# A helical minibinder against an SRPBCC domain-containing protein

The starting design was a 74-residue helical minibinder set against a largely hydrophobic surface of an SRPBCC domain-containing protein from Chlamydomonadales. All structures and binding effects here were predictions, presumably sensible but never measured.

Target sequence: MALRTQIEIEAPIDRVWGVMSDLPNWSNFNSFLKVDPLPAGPLKPGQSLDVSFKPPGAKSATKMQPKVVAFEPGSKELRWRGKLFNTDLFFVGEHFFQLKEMGPKKTLLLHGEDFKGCLVPLLGGMLKDTEKGFLDFNQGLKRAAEQQK

Starting binder: MSKEEIERALLELEERLPEEEMERLQEKAAKAAENGEGEEYMEYLASVFEKYGVDPSFLRKSPAKLAKLIFSFQ

Predicted structure:
């Protein structure tokens, strides 16, 4: 099962990456994803994050502790994986953000997630609400990046 | 069932379930998710829980309640 969203951003790719890669400040442009304070420096594969998800219409945020899979400033990729307990059996979500350069002042964001596990078929309505959250995040990032000089 | 009892039940299932059954379950789950067959799949999953002596009752919660419960373990 997969979520796939995208948005074109009228800003240079390095500017978009600068906003997107500053995870603790995401709450400045969106209310769907919040990342707790992190040590300075680049994220590393295997590093745990404290992430809160609050889809549109949710009464409260849901907390997760995904692990970084990729943080690649060169290829402009951020990817993390959360799973229920220490097993792939029940639920795994692999969430990614990928920038593509479309021109000197034009960037494409690919924003998606892949879900696996035996509990996933029971969660269909929640995943639709999650997609709405992705769309809101994308618009927020677009505005923040386009406002920077 | 309490949150702790559900956590124990899930971990017991993972311990008891043979690898070939895990693979079959994952294949069924992938097809059910693609086809939107949640109700039929839920009864199948409950039968797997029962086969291995694990109480499946929490699986019958609404999708919203089930999601909230599942993510409370993280």
């Amino acid at each position: 099962m997969a979520l796939r969203t995208q948005i074109e951003i009228e800003a240079p790719i390095d500017r978009v990456w600068g906003v997107m890669s500053d995870l603790p400040n995401w709450s400045n442009f969106n209310s769907f994803l919040k990342v707790d304070p992190l040590p300075a420096g680049p994220l590393k594969p295997g590093q745990s994050l404290d992430v809160s998800f609050k889809p549109p219409g949710a009464k409260s945020a849901t907390k997760m502790q995904p692990k970084v899979v990729a943080f690649e400033p060169g290829s402009k990729e951020l990817r993390w994986r959360g799973k229920l307990f220490n097993t792939d059996l029940f639920f795994v979500g692999e969430h990614f953000f990928q920038l593509k350069e479309m021109g000197p002042k034009k960037t494409l964001l690919l924003h998606g997630e892949d879900f696996k596990g035996c509990l996933v078929p029971l969660l269909g309505g929640m995943l639709k609400d999650t997609e709405k959250g992705f769309l809101d995040f994308n618009q927020g990032l677009k505005r923040a990046a386009e406002q920077q000089k | 069932m309490s949150k702790e009892e559900i956590e124990r039940a899930l971990l017991e299932l993972e311990e008891r379930l043979p690898e070939e059954e895990m693979e079959r379950l994952q294949e069924k789950a992938a097809k059910a998710a693609e086809n939107g067959e949640g109700e039929e799949y839920m009864e199948y999953l409950a039968s797997v829980f029962e086969k291995y002596g694990v109480d499946p009752s929490f699986l019958r919660k609404s999708p919203a309640k089930l999601a909230k419960l599942i993510f409370s373990f993280q």

The binder's first helix lay along a target loop bearing Phe85, Leu89 and Phe90. Its second and third helices covered the target's Cys118, Pro121 and Leu122, while its fifth helix and C-terminus reached the target's Met64, Leu84, Phe91 and Met126. Each variant changed the binder alone and was compared with the incumbent, the best design up to that point.

## Glutamate in place of Gln26, methionine in place of Ala67

This pair was predicted to impair binding. Gln26, on the second helix, had hydrogen-bonded to the target backbone at Asp88 and Leu89; glutamate, which cannot donate such bonds, held no lasting contact. Met67 reached more of the target's hydrophobic surface around Leu123, but the starting design remained the incumbent.

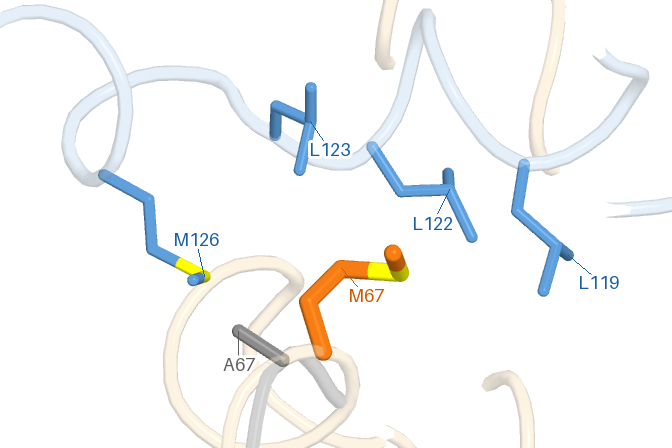
Methionine (orange) in place of Ala67 (gray), with target Leu119, Leu122, Leu123 and Met126 (blue). Here and below, any dashes link polar atoms that lie close in one sampled model; the text follows the consensus of the predictions, so the two can differ.

## Valine in place of Leu10, tyrosine in place of Gln26

Predicted affinity fell sharply. In the first helix, the shorter Val10 traded the target's Phe85 for Thr87, and neighbouring Leu11 also left Phe85. Tyr26 still touched target Gly117 but made neither backbone hydrogen bond. Either change could have been costly.

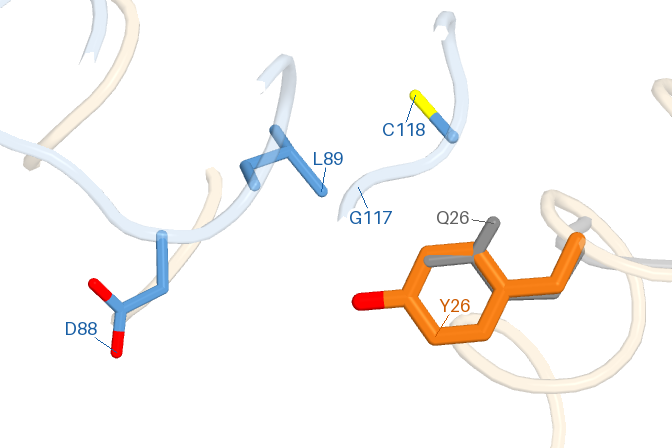
Tyrosine in place of Gln26, with target Asp88, Leu89, Gly117 and Cys118.

## Phenylalanine in place of Leu17 and Leu59, leucine in place of Phe73

Computed binding went down. Phe17 kept the target's Leu89 and Phe59 found its Phe90, but Leu73, in the fifth helix, lost the hold that the ring had on target Leu84 and Phe85. The whole binder also shifted, obscuring the cause.

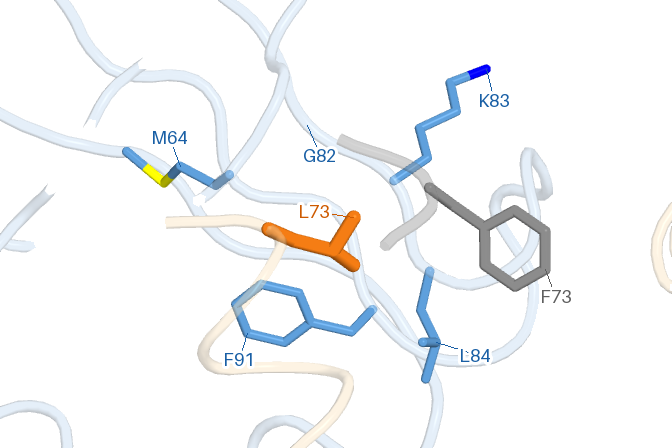
Leucine in place of Phe73, with target Met64, Gly82, Lys83, Leu84 and Phe91.

## Glutamate in place of Leu45, phenylalanine in place of Leu66, leucine in place of Gln74

Predicted affinity held about level. Glu45 stayed against the target's Cys118, and Phe66 spread from its Leu122 to Leu119 and Leu123. Terminal Leu74 exchanged glutamine's contact with target Met64 and bond to the Lys83 backbone for contacts including Leu84 and Phe91. Losses at binder Ile70 and Phe71 may have offset the added hydrophobic contact.

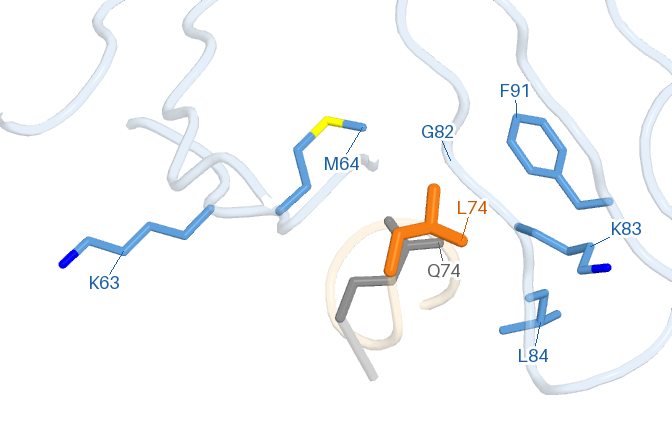
Leucine in place of Gln74, with target Met64, Lys83, Leu84 and Phe91.

## Leucine in place of Ala33, phenylalanine in place of Tyr41

Computed binding scarcely moved. Leu33 added contact with the target's Val120. Phe41, on the third helix, gave up the hydroxyl's bond to the target's Cys118 backbone but still covered Cys118, Pro121 and Leu122, suggesting that the ring mattered more.

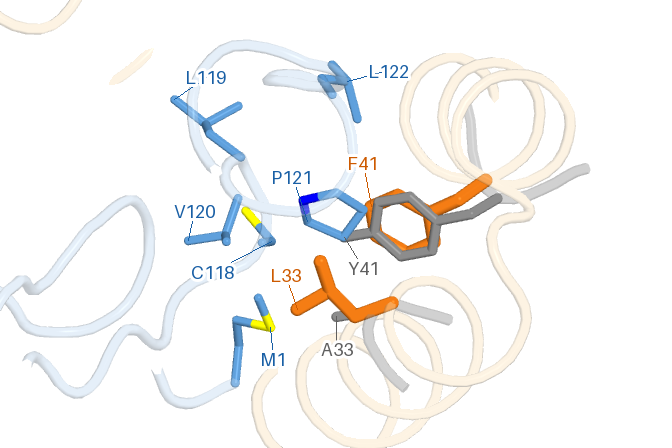
Phenylalanine in place of Tyr41 and leucine in place of Ala33, with target Met1, Cys118, Val120, Pro121 and Leu122.

## Asparagine in place of Glu14, tryptophan in place of Ala29, methionine in place of Gly38

The result was a predicted loss. Asn14 hydrogen-bonded to the target's Thr87 but no longer reached Leu89. Trp29 moved off target Cys118 toward Met1 and Val120, and Met38 touched Pro121. Binder Leu25 and Gln26 both lost contacts, as though the added bulk had lifted the second helix.

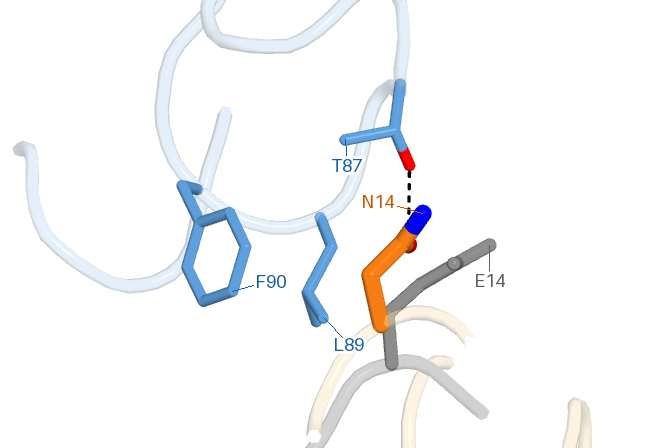
Asparagine in place of Glu14, with target Thr87, Leu89 and Phe90.

## Valine in place of Leu13, tyrosine in place of Leu25

These changes brought a large predicted loss. Leu13 had only grazed the target's Phe90, so valine gave up little contact. Leu25 had rested on target Cys118, which tyrosine merely brushed, and adjacent Gln26 lost its hydrogen bonds. The ring probably fitted poorly there.

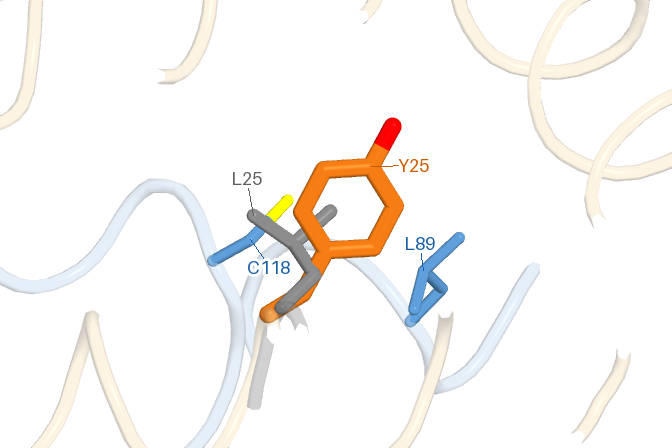
Tyrosine in place of Leu25, with target Leu89 and Cys118.

## Leucine in place of Glu14 and Ala29

Predicted affinity fell. Leu14 missed the target's Leu89, and Leu29 slid from its Cys118 to Gly117. As in the Trp29 variant, binder Leu25 and Gln26 lost contacts, hinting that alanine's small size let this helix sit close.

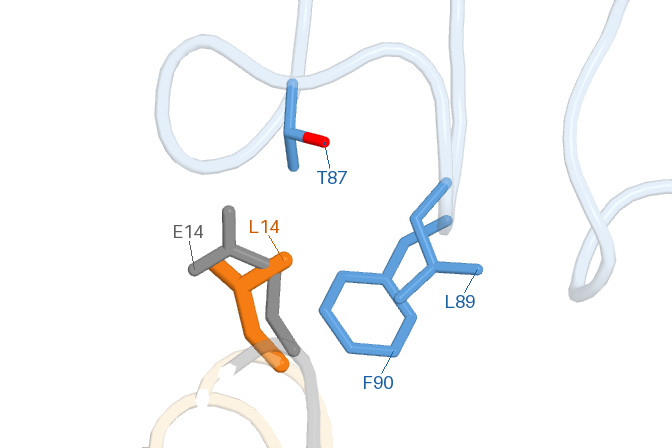
Leucine in place of Glu14, with target Thr87, Leu89 and Phe90.

## Lysine in place of Glu14, methionine in place of Gln74

This variant was predicted to improve binding and became the incumbent. Lys14 kept glutamate's contacts despite the reversed charge. Met74 left the target's Met64 for a mostly hydrophobic pocket lined by Phe53, Phe91, Glu113, Phe115 and Thr130, while its backbone bonded to target Trp80 and His95. Burying this flexible, nonpolar chain was the likelier cause, though it was not tested alone.

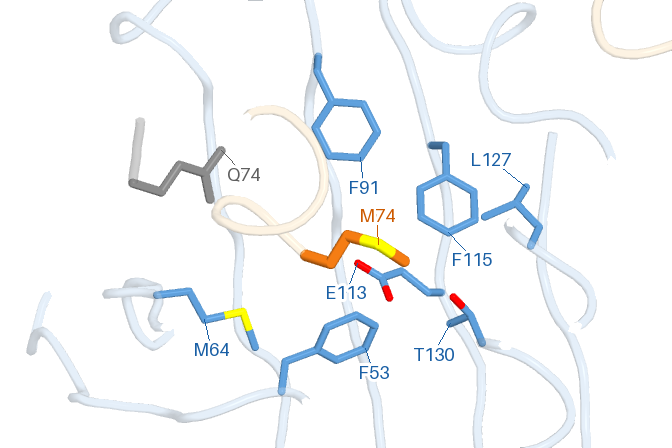
Methionine in place of Gln74, with target Phe53, Phe91, Glu113, Phe115 and Thr130.

## Methionine in place of Phe71, glutamine in place of Ser72, tyrosine in place of Phe73

Computed binding went up, and these changes joined Lys14 and Met74 in the new incumbent. Met71 kept the target's Phe53 and Met126 and added Pro55 and Thr62. Gln72 settled against target Thr62, which serine had only skimmed. Tyr73 preserved the contacts Phe73 had by then made with target Gly82, Lys83, Leu84 and Phe91. Together they perhaps fitted the pocket's rim more closely.

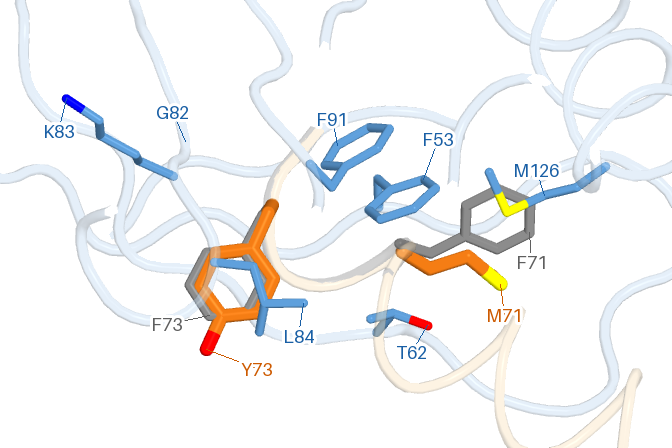
Tyrosine in place of Phe73 and methionine in place of Phe71, with target Phe53, Thr62, Leu84, Phe91 and Met126.

## Methionine in place of Ala29, proline in place of Met71

Computed binding dropped steeply. Pro71 lost the target's Pro55 and, lacking a backbone NH, may have strained the fifth helix. Met29 added target Gly117, but binder Ala32 and Ala33 lost contacts, again suggesting crowding.

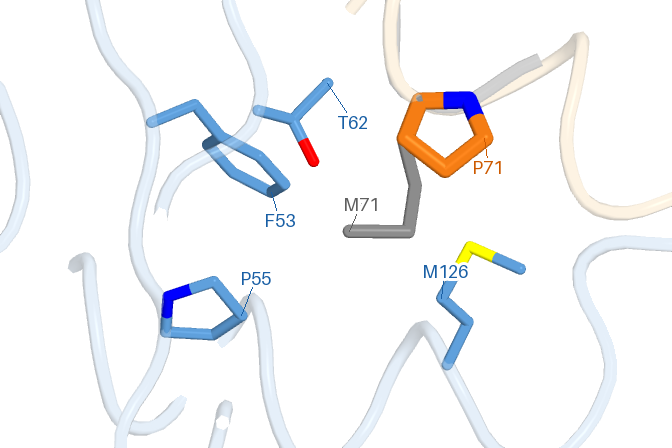
Proline in place of Met71, with target Phe53, Pro55, Thr62 and Met126.

## Leucine in place of Lys14, isoleucine in place of Met74

The pair was predicted to impair binding. Leu14 again missed the target's Leu89. Ile74 retained only target Phe91 and Phe115 and lost the bonds to Trp80 and His95; a shorter, branched chain apparently could not fill the pocket.

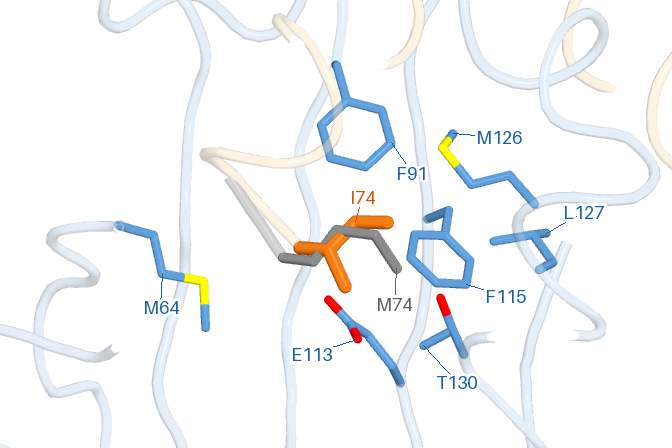
Isoleucine in place of Met74, with target Phe91, Glu113, Phe115, Met126 and Thr130.

## Isoleucine in place of Leu25, phenylalanine in place of Leu45

There was no clear predicted gain or loss. Ile25, similar to leucine in size and chemistry, stayed on the target's Cys118. Phe45 firmed up faint contacts with target Cys118, Leu119 and Leu122, to no evident benefit.

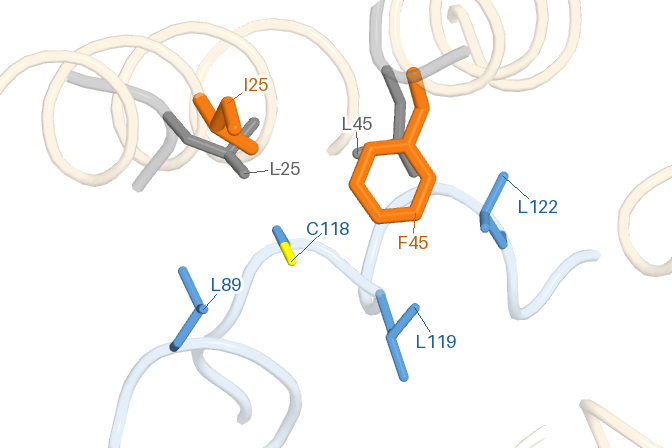
Phenylalanine in place of Leu45 and isoleucine in place of Leu25, with target Leu89, Cys118, Leu119 and Leu122.

## Methionine in place of Lys14, phenylalanine in place of Leu69

Predicted affinity was essentially unchanged. Met14 lay across the target's Thr87, Leu89 and Phe90 as lysine had, so the positive charge seemed dispensable. Phe69 simply took over leucine's contact with target Leu84.

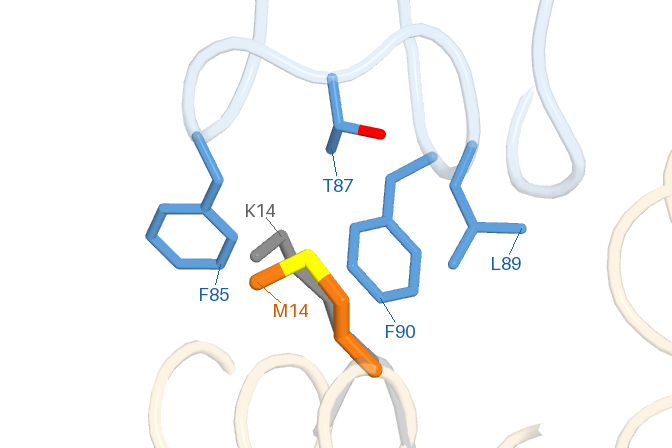
Methionine in place of Lys14, with target Phe85, Thr87, Leu89 and Phe90.

## Glutamate in place of Leu25, asparagine in place of Tyr73

A predicted loss followed. Charged Glu25 nearly let go of the target's Cys118, and Gln26 lost its bond to the target's Asp88 backbone. Asn73 kept tyrosine's partners and bonded to the target's Lys83 backbone, but a small amide presumably buried less hydrophobic surface than a ring.

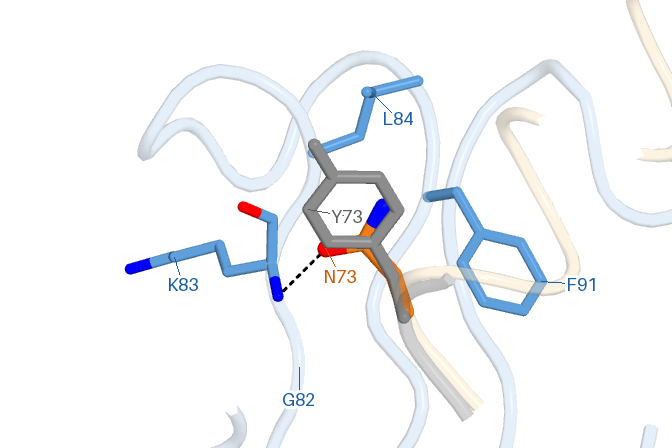
Asparagine in place of Tyr73, with target Gly82, Lys83, Leu84 and Phe91.

## Leucine in place of Lys14, glycine in place of Gln26, asparagine in place of Asp55

Computed binding stayed about the same. Leu14 gave up the target's Leu89, Gly26 gave up the bond to its Asp88 backbone, and binder position 55 remained out of contact. Neither lost interaction therefore looked essential in this incumbent, which pointed to Ile74 as the main cause of the earlier loss alongside Leu14.

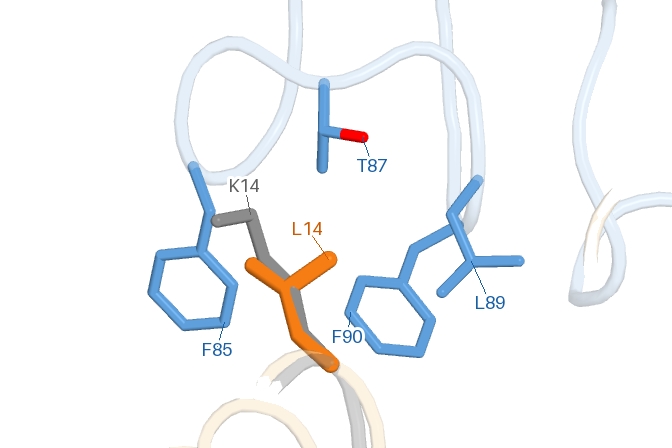
Leucine in place of Lys14, with target Phe85, Thr87, Leu89 and Phe90.

## Valine in place of Leu10, tryptophan in place of Leu25

Predicted affinity fell a long way. Val10 no longer reached the target's Leu119, and binder Leu11 and Lys14 lost contacts. Trp25 touched target Leu89 and Cys118, yet binder Tyr41 came off Leu122. Both valine at 10 and a ring at 25 had featured in earlier large predicted losses, so either was suspect.

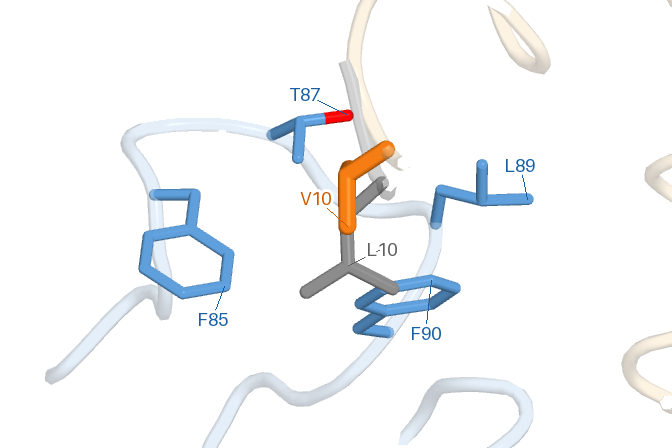
Valine in place of Leu10, with target Phe85, Thr87, Leu89 and Phe90.

## Phenylalanine in place of Glu7, leucine in place of Ala33, lysine in place of Tyr73

The predicted loss was large. Phe7 stayed on the target's Phe85, and Leu33, tolerated earlier, added Val120 and Pro121. Lys73 kept only target Leu84, and Met74 lost its bond to target Trp80. Exchanging the ring for a charge plausibly loosened the C-terminus.

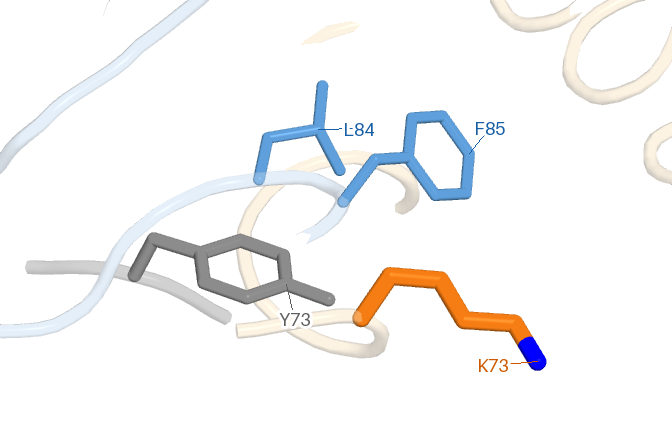
Lysine in place of Tyr73, with target Leu84 and Phe85.

## What the predictions favor

The best design carried Lys14, Met71, Gln72, Tyr73 and Met74. It was predicted to bind far better than the start, with a confidently modelled interface.

Final binder: MSKEEIERALLELKERLPEEEMERLQEKAAKAAENGEGEEYMEYLASVFEKYGVDPSFLRKSPAKLAKLIMQYM

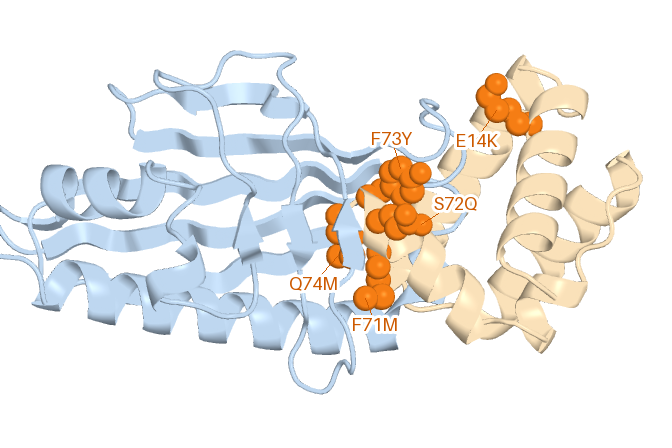
The final complex, with the target pale blue, the binder pale orange and changed side chains as orange spheres.

The predictions favor a long, flexible hydrophobic residue at binder position 74, with methionine filling the pocket around the target's Phe53, Phe91 and Phe115. Beside it they favor an aromatic ring at 73, against target Leu84 and Phe91, and methionine at 71, against Phe53 and Met126.

Elsewhere they favor leucine at binder position 10 over the target's Phe85 and Phe90, leucine or isoleucine at 25 on its Cys118, and a small residue at 29 and a ring at 41 beside its Pro121. Positions 14 and 45 appeared more tolerant, and the hydrogen bonds from Gln26 and Tyr41 could be spared in some variants.

Since changes always came in groups, individual effects remain inferences. On that basis, the predictions argue against valine at 10, a ring or charge at 25, bulk at 29, proline at 71, a non-aromatic residue at 73 and isoleucine at 74.